Designing a minibinder against a gammaproteobacterial STAS domain

The starting design is a 77-residue minibinder that lays two helices against a STAS domain-containing protein from Gammaproteobacteria. Its first helix reaches the target's Cys91, Asn92 and Leu93, its second runs from the target's Arg27 to Ala70, and both meet the target's Phe23. All structures and binding changes here come from computer prediction, with nothing measured.

Target sequence: MSSLAEIRHEGAFRFTLQGDMSFASARSLLQQSQVLFPVGGDFSLDLSAVQHSDSAGVALLLEWLAAAQAGGGRLEITGLPASMRAIAGVCNLQELLPLDEEE

Starting binder: NAAASAARRERLRRKLEQNIKAANRLQERLDVYEEELKENGDDDEEEIEDIEFVKELLEGFKEYAERKLEKLDEADQ

Here is the predicted structure of the unmutated complex.
């Protein structure tokens, strides 16, 4: 059974994610983000309601951070799950800070 | 000024290189996971497609980071 995964717009430029950030939900979450996330602006994503995450979740986060920077904005992540921090640690992702724009 | 700008570009270069290496390590984990599924007979079509999709995300990320590195190299010329 597929796990439910949902990005919700909480007003202004704030978003939350509920459910799983996993292989099974990654495509759906990317599709939702393409509709919801602003292009060319700062926004925040709260992950504190994520129930399960794996390597797919980390890959998705990298994609979102890169996409925000490519659009000229910045994504702030809050509530990063311990499982994602652990995976980032073994992959030597000491900073999930995106590709900072200089100048 | 020029020295400060060069230092900022060098810090960004290191971050981009670290992010690319990290993406490569994550891809290796996905390759191992996919192979384990196939060896154990747990490899239904949907699971493999989901893993391959995530690998494509990582390739896109690496391509973006490599383009940024190229622009930094051009700025240093």
């Amino acid at each position: 059974m597929s796990s439910l995964a949902e990005i919700r717009h909480e007003g202004a430029f704030r978003f939350t994610l509920q459910g799983d950030m996993s292989f099974a939900s990654a495509r759906s979450l990317l599709q939702q983000s393409q509709v919801l996330f602003p292009v060319g602006g700062d926004f925040s994503l709260d992950l504190s309601a994520v129930q399960h995450s794996d390597s797919a979740g980390v890959a998705l986060l990298l994609e979102w951070l890169a996409a925000a920077q490519a659009g000229g904005g910045r994504l702030e992540i809050t509530g990063l799950p311990a499982s994602m921090r652990a995976i980032a640690g073994v992959c030597n992702l000491q900073e999930l800070l995106p590709l900072d724009e200089e100048e | 000024n020029a020295a400060a700008s060069a230092a900022r570009r060098e810090r960004l270069r290191r971050k981009l290189e670290q992010n690319i290496k990290a993406a490569n390590r994550l891809q290796e984990r996905l390759d191992v996971y996919e192979e384990e599924l196939k060896e154990n007979g747990d490899d239904d079509e949907e699971e493999i497609e989901d893993i391959e999709f995530v690998k494509e995300l990582l390739e896109g990320f690496k391509e973006y980071a490599e383009r940024k590195l190229e622009k930094l190299d051009e700025a240093d010329q």

Each variant is compared with the parent, the best design up to that point.

Is the L26R/V54P/F61L variant going to bind worse than the starting design?

Yes, far worse, the prediction says, and it finds no reliable placement. Leu26 on the first helix rests against the target's Val58 and Ala59, while Val54 and Phe61 on the second cover the target's Phe23 and Leu62, respectively. A buried charge, a helix-breaking proline or a smaller side chain could each be responsible.

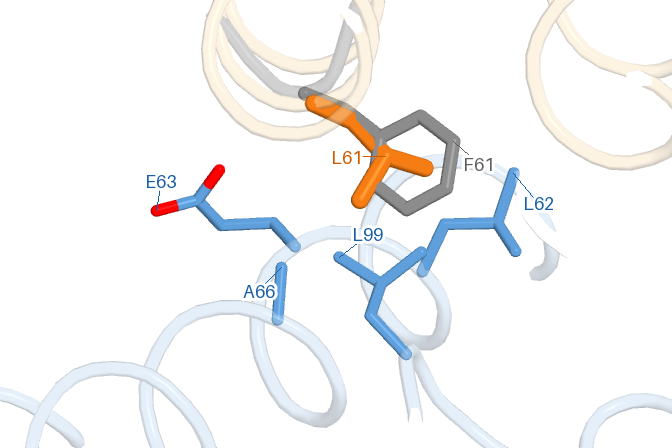
F61L, with the variant laid onto the parent's pose, shows the old side chain in gray, the new in orange, and the target's Leu62, Glu63, Ala66 and Leu99 in blue. Here and below, any dashes link polar atoms that lie close in one sampled model; a bond that most other predictions lack is treated as absent in the text.

Which direction does binding move with R8K?

Nowhere; predicted binding stays about flat. Arg8, early in the first helix, has no lasting contact. The lysine forms a salt bridge with the target's Glu102, and the binder's Lys68 gains one with Asp100, but such pairs near a chain end may be too exposed to matter.

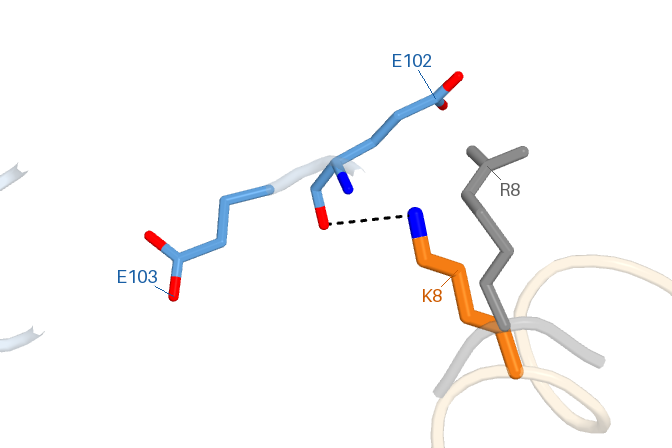
R8K is shown with the target's Glu102 and Glu103.

How does R9E/F61Y/K68G rate: helpful, harmful or neutral?

Neutral, as modelled. Binder positions 9 and 68 have no steady hold on the target before or after. Tyrosine at 61 keeps an aromatic ring against the target's Leu62 and Ala66, which probably explains the tolerance.

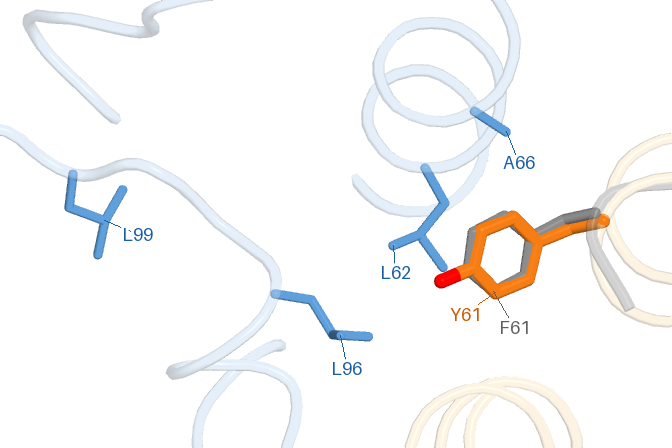
F61Y is shown with the target's Leu62, Ala66, Leu96 and Leu99.

Is the binder worse after F53Y than the parent is?

Yes, it is predicted to bind worse. Phe53, on the second helix, lies against the target's Ala26, Arg27 and Leu30. Tyrosine loses Ala26, and the binder's Leu57 loses the target's Leu60, suggesting that the added hydroxyl fits poorly in this largely nonpolar patch.

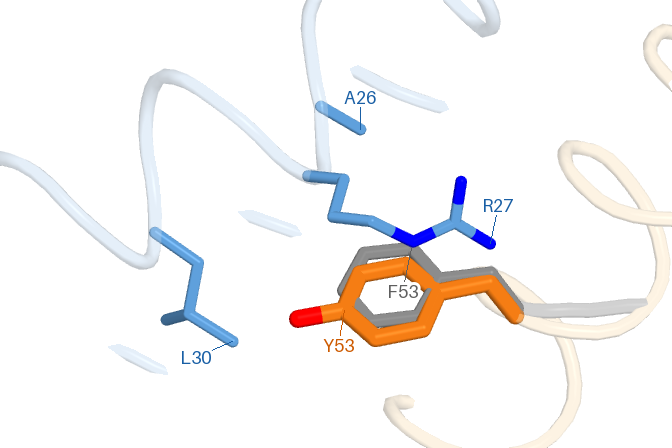
F53Y is shown with the target's Ala26, Arg27 and Leu30.

How does L12E look for binding?

Unremarkable, with computed binding about unchanged. Leu12, on the first helix, touches the target's Leu99 and Asp100, and glutamate gives up both. That contact with the target's tail appears dispensable.

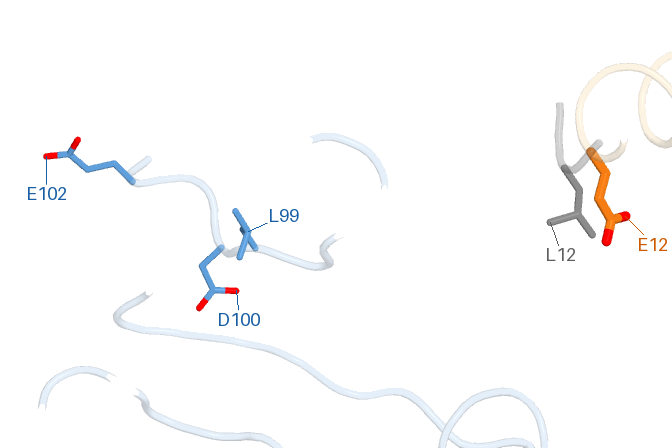
L12E is shown with the target's Leu99, Asp100 and Glu102.

Is the A22V/R29L/F61Y variant going to bind worse?

Yes, worse in the model. Valine keeps position 22 against the target's Leu93, and Tyr61 keeps the contacts of Phe61. Leucine, however, cannot make Arg29's hydrogen bond to the target's Ser55 and only grazes Cys91. The binder's Leu26 and Tyr33 also lose the target's Ala59 and Phe23, respectively. Since F61Y was tolerated earlier, the two first-helix replacements are the likelier causes.

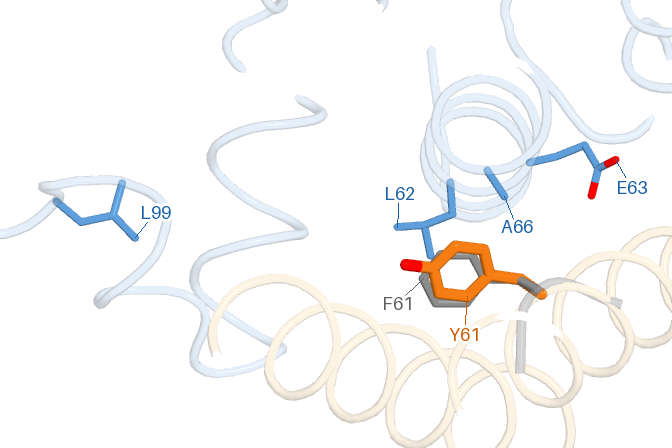
F61Y is shown with the target's Leu62, Glu63, Ala66 and Leu99.

Which way does binding move with A23V?

Upward, by prediction, and this variant becomes the parent. Ala23, on the first helix, makes no lasting contact, whereas valine just reaches the target's Leu62 and Leu93. The binder's Phe61 gains the target's Leu99, though Leu26 and Leu57 loosen against the target's Ala59 and Leu60. The larger nonpolar side chain may fill a small gap.

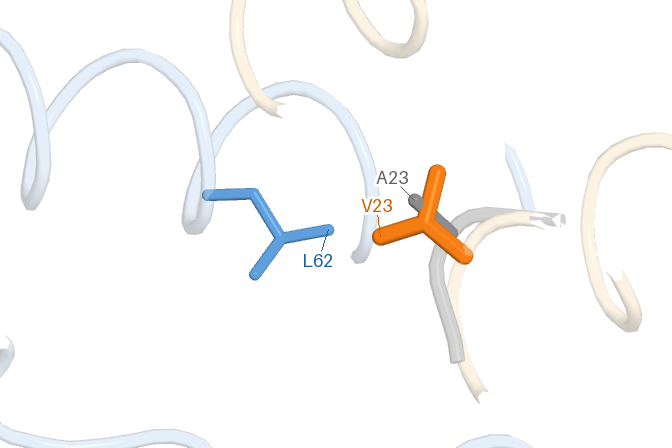
A23V is shown with the target's Leu62.

Does A22P/D50Y/L57E help, hurt or make no difference?

It hurts predicted binding badly, leaving no trustworthy pose. In the parent, Ala22 meets the target's Leu93, Asp50 meets its Phe23, and Leu57 brushes its Leu30, Leu60 and Glu63. Proline may distort the first helix, tyrosine may crowd the interface, and glutamate brings a negative charge near the target's Glu63.

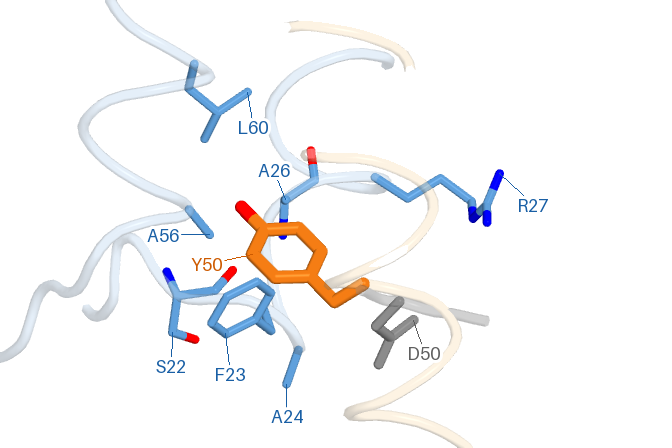
D50Y, with the variant laid onto the parent's pose, is shown among target residues including Phe23, Arg27 and Ala56.

Does R8A/R29D/L57Y make a worse binder than the parent?

Yes, a far worse one in the prediction, with no dependable placement. In this parent, Arg8 pairs with the target's Glu103, and Arg29 lightly touches its Ser55, Val90 and Cys91. Alanine removes the charge pair, aspartate shortens the reach and reverses the charge, and tyrosine may be too bulky beside the target's Leu60. These effects cannot be separated.

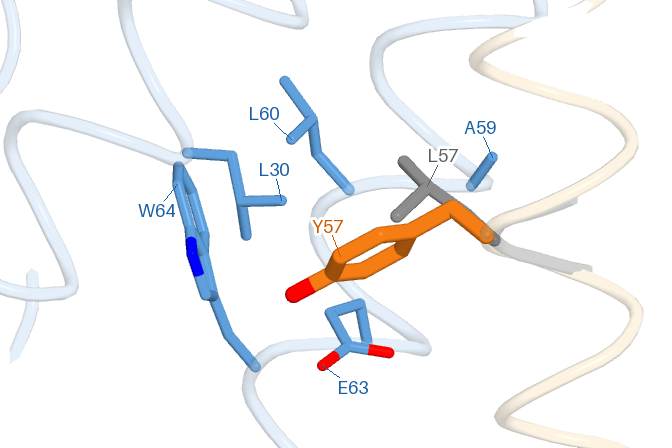
L57Y, with the variant laid onto the parent's pose, is shown among target residues including Leu30, Leu60 and Glu63.

How does K15P/V23Q/L30Y look for binding?

Very poor; modelled binding deteriorates sharply and the pose becomes uncertain. All three sit on the first helix, where Lys15 skims the target's Glu95, Val23 its Leu62, and Leu30 rests on its Phe23. Plausible causes are a kinked helix, a polar group among leucines and an oversized ring.

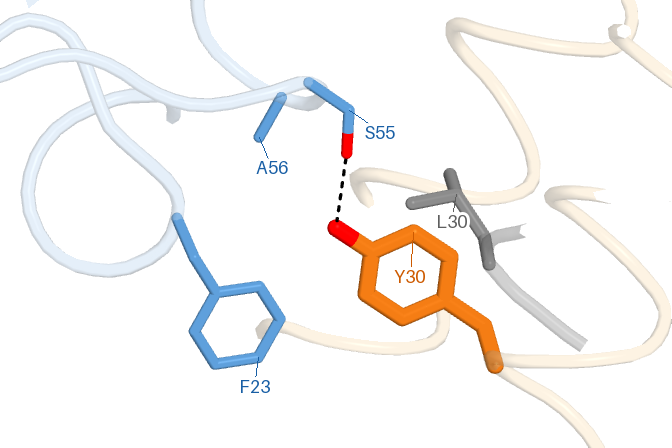
L30Y is shown with the target's Phe23, Ser55 and Ala56.

Will the N19D/F61M/Y64F variant bind worse?

Yes, it is expected to. Position 19 stays against the target's Leu96, but methionine at 61 trades the target's Ala66 and Leu99 for Glu63. Late in the second helix, Tyr64 hydrogen-bonds to the backbone of the target's Ala70, while phenylalanine, lacking the hydroxyl, keeps no steady contact. These losses seem to outweigh the contacts that the binder's Leu26 and Arg29 regain.

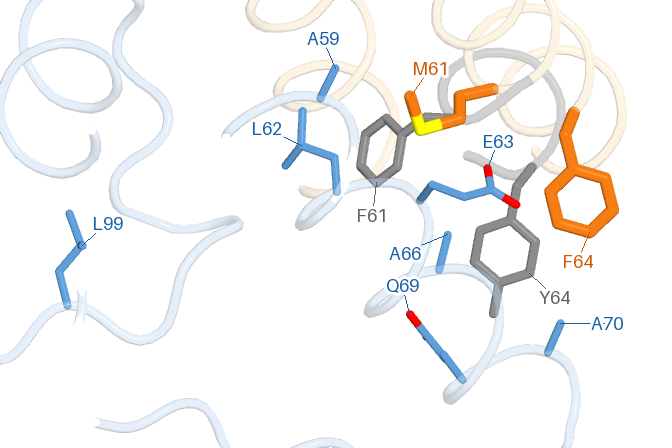
F61M and Y64F are shown among target residues including Leu62, Ala66, Ala70 and Leu99.

Which direction does binding take with Q18R/I51V/V54A?

Upward in the model, making this the new parent. On the first helix, Arg18 turns a glancing contact with the target's Glu95 into a salt bridge. On the second, the smaller Val51 and Ala54 still touch the target's Phe23, and Leu57 now settles against the target's Ala59 and Leu60. The charge pair, a closer fit or both could account for the gain.

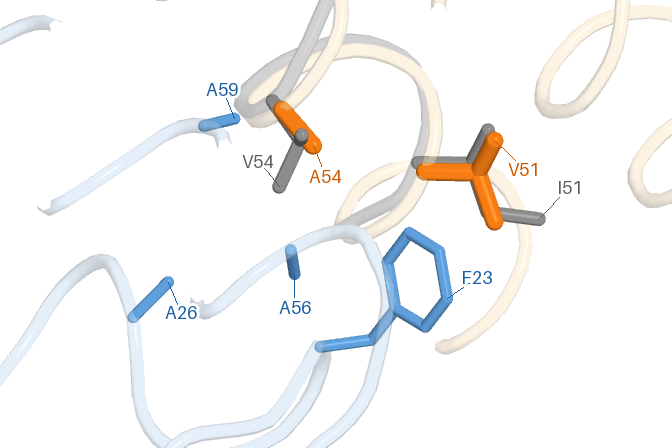
V54A and I51V are shown with the target's Phe23, Ala26, Ala56 and Ala59.

Is A22S/E49S/L58A helpful, harmful or neutral?

Helpful, as computed, and all three replacements carry forward. Ser22 keeps the contact with the target's Leu93 and adds hydrogen bonds to the loop-side backbone of Cys91 and Asn92. On the second helix, Ser49 hydrogen-bonds to the target's Arg27, which Glu49 only brushed, and Asp50 gains a salt bridge to it. Ala58 eases away from the target's Ala59, while the binder's Leu26 regains that contact and Val23 settles on the target's Leu62. Smaller side chains may let the helices sit closer.

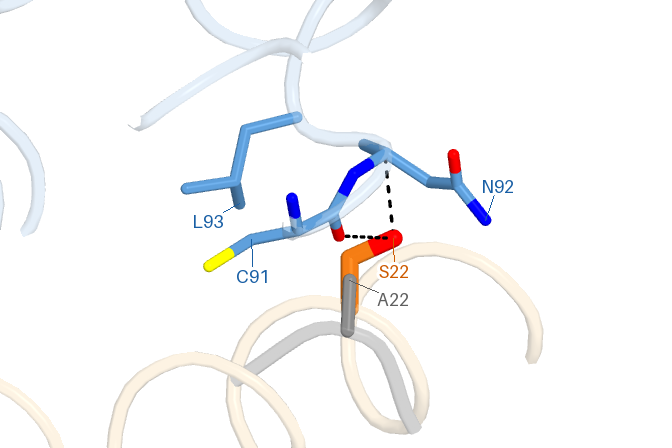
A22S is shown with the target's Cys91, Asn92 and Leu93.

Is the binder worse after K15R/D50L/G60H than the parent is?

Yes, predicted binding is far worse, with no convincing pose. Lys15 and Gly60 only graze the target's Glu95 and Glu63, respectively, but Asp50 both touches its Phe23 and pairs with its Arg27. Leucine cannot keep that salt bridge, and histidine adds bulk where there was no side chain; either could matter.

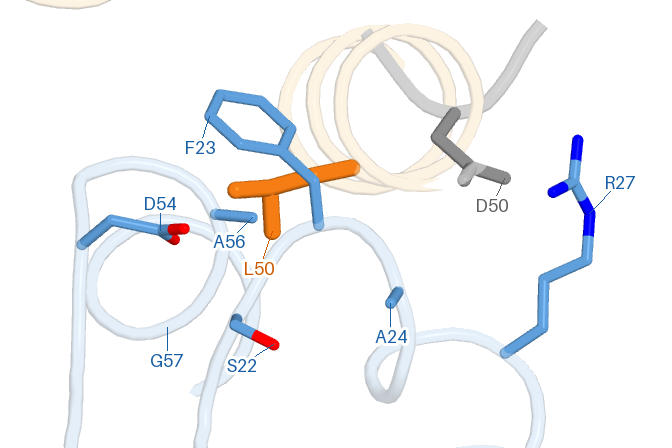
D50L, with the variant laid onto the parent's pose, is shown among target residues including Phe23, Arg27 and Asp54.

How does A4M/R25K/Y33R look?

Unremarkable, with predicted binding much the same. Along the first helix, position 4 stays clear of the target, lysine at 25 still meets its Cys91, and arginine at 33 still meets its Phe23. The long carbon stems of these charged residues can probably supply the packing needed.

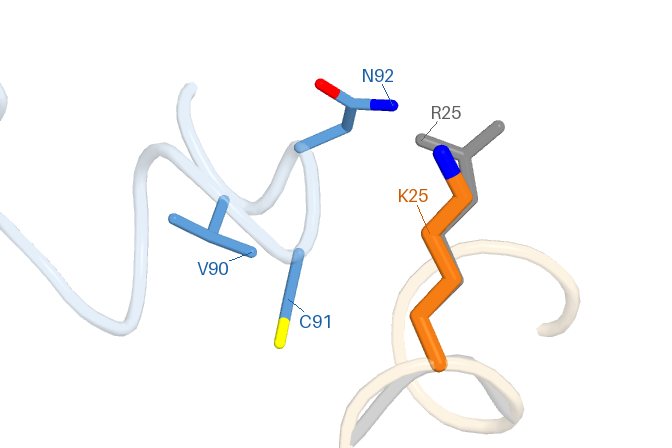
R25K is shown with the target's Val90, Cys91 and Asn92.

Is the S49E variant going to bind worse?

No, about equally, the model says. Restoring glutamate removes Ser49's hydrogen bonds to the target's Arg27 and leaves only a light touch. The earlier gain therefore probably owes more to A22S, L58A or both.

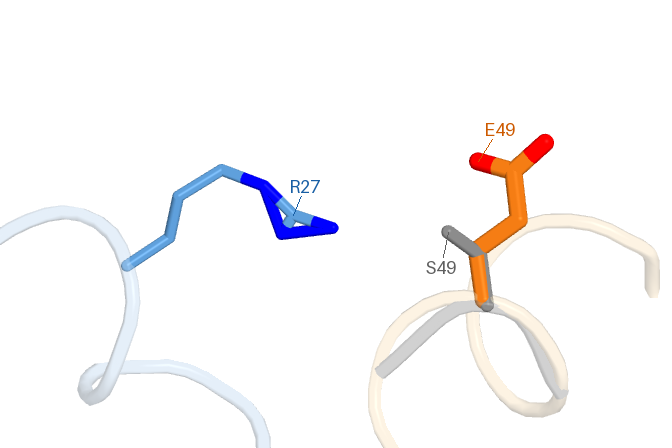
S49E is shown with the target's Arg27.

Which way does binding move with K68R?

It stays about level in the prediction. Lys68, late in the second helix, has no steady partner. Arginine hydrogen-bonds to the target's Gln69, but the binder's Tyr64 loses its own bond to that residue, so the exchange may simply cancel out.

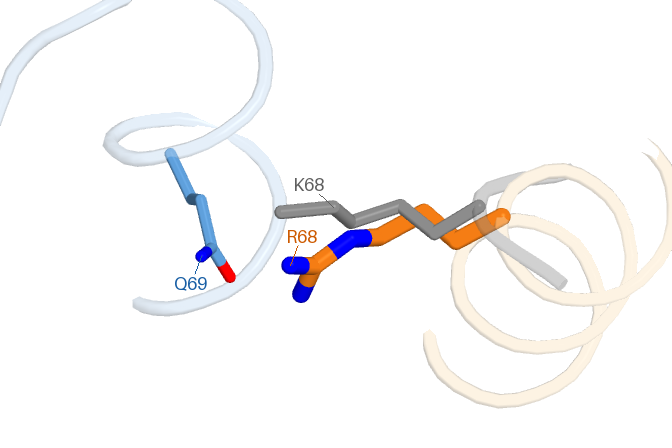
K68R is shown with the target's Gln69.

Does V23S/L30G/D50T help, hurt or leave binding alone?

It hurts greatly, as modelled, and no reliable pose emerges. Serine removes Val23's nonpolar contact with the target's Leu62, glycine strips away the side chain that Leu30 lays on the target's Phe23, and threonine cannot form Asp50's salt bridge to the target's Arg27. Any of these losses could contribute.

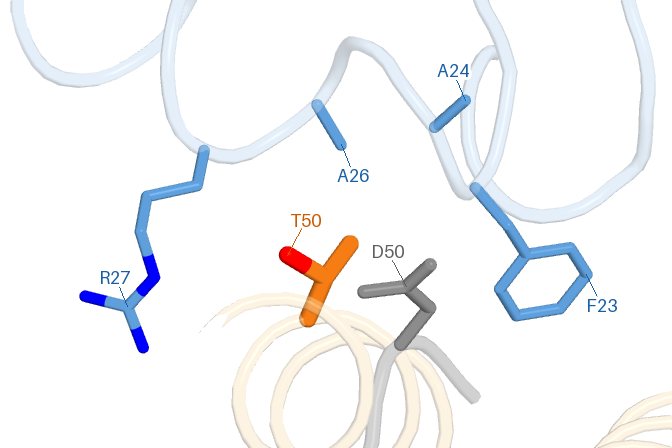
D50T is shown with the target's Phe23, Ala24, Ala26 and Arg27.

The best design overall carries Q18R/A22S/A23V/E49S/I51V/V54A/L58A. It is predicted to bind far better than the starting design, with a confidently modelled interface.

Final binder: NAAASAARRERLRRKLERNIKSVNRLQERLDVYEEELKENGDDDEEEISDVEFAKELAEGFKEYAERKLEKLDEADQ

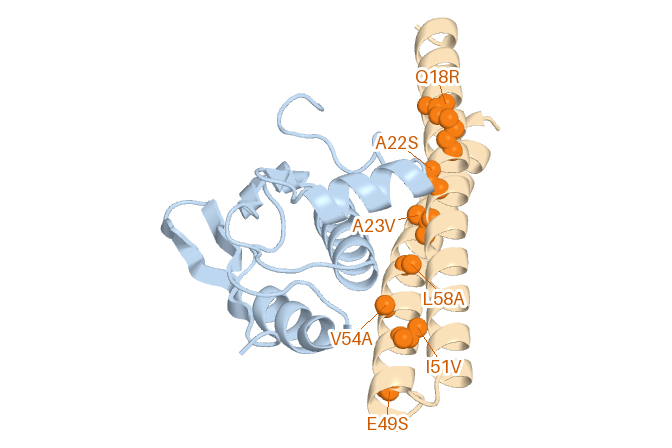
The final complex shows the target in pale blue, the binder in pale orange, and side chains that differ from the start as orange spheres.

What does this target want from a binder?

The predictions favor a close, mostly nonpolar fit. The binder's Leu30, Val51 and Ala54 gather around the target's Phe23, while its Leu26 and Leu57 flank the target's Ala59. The clearest single-position evidence supports valine over alanine at binder position 23, beside the target's Leu62, and phenylalanine over tyrosine at 53. An aromatic ring at 61 and tyrosine at 64 appear to suit the surface around the target's Ala66.

Around that core, the favored design pairs Arg18 with the target's Glu95, Ser22 with the backbone of Cys91 and Asn92, Arg29 with Ser55, and Asp50 with Arg27. It also keeps positions 54 and 58 small, though all these features were varied only in combination. Binder positions 12, 25, 33, 49 and 68 tolerate the replacements tried, and extra charge pairs with the target's tail bring no predicted gain. The predictions argue against prolines within the helices, charged or bulkier residues at 26 and 57, and giving up Leu30 or Asp50, although each of those changes came with others that may share the blame.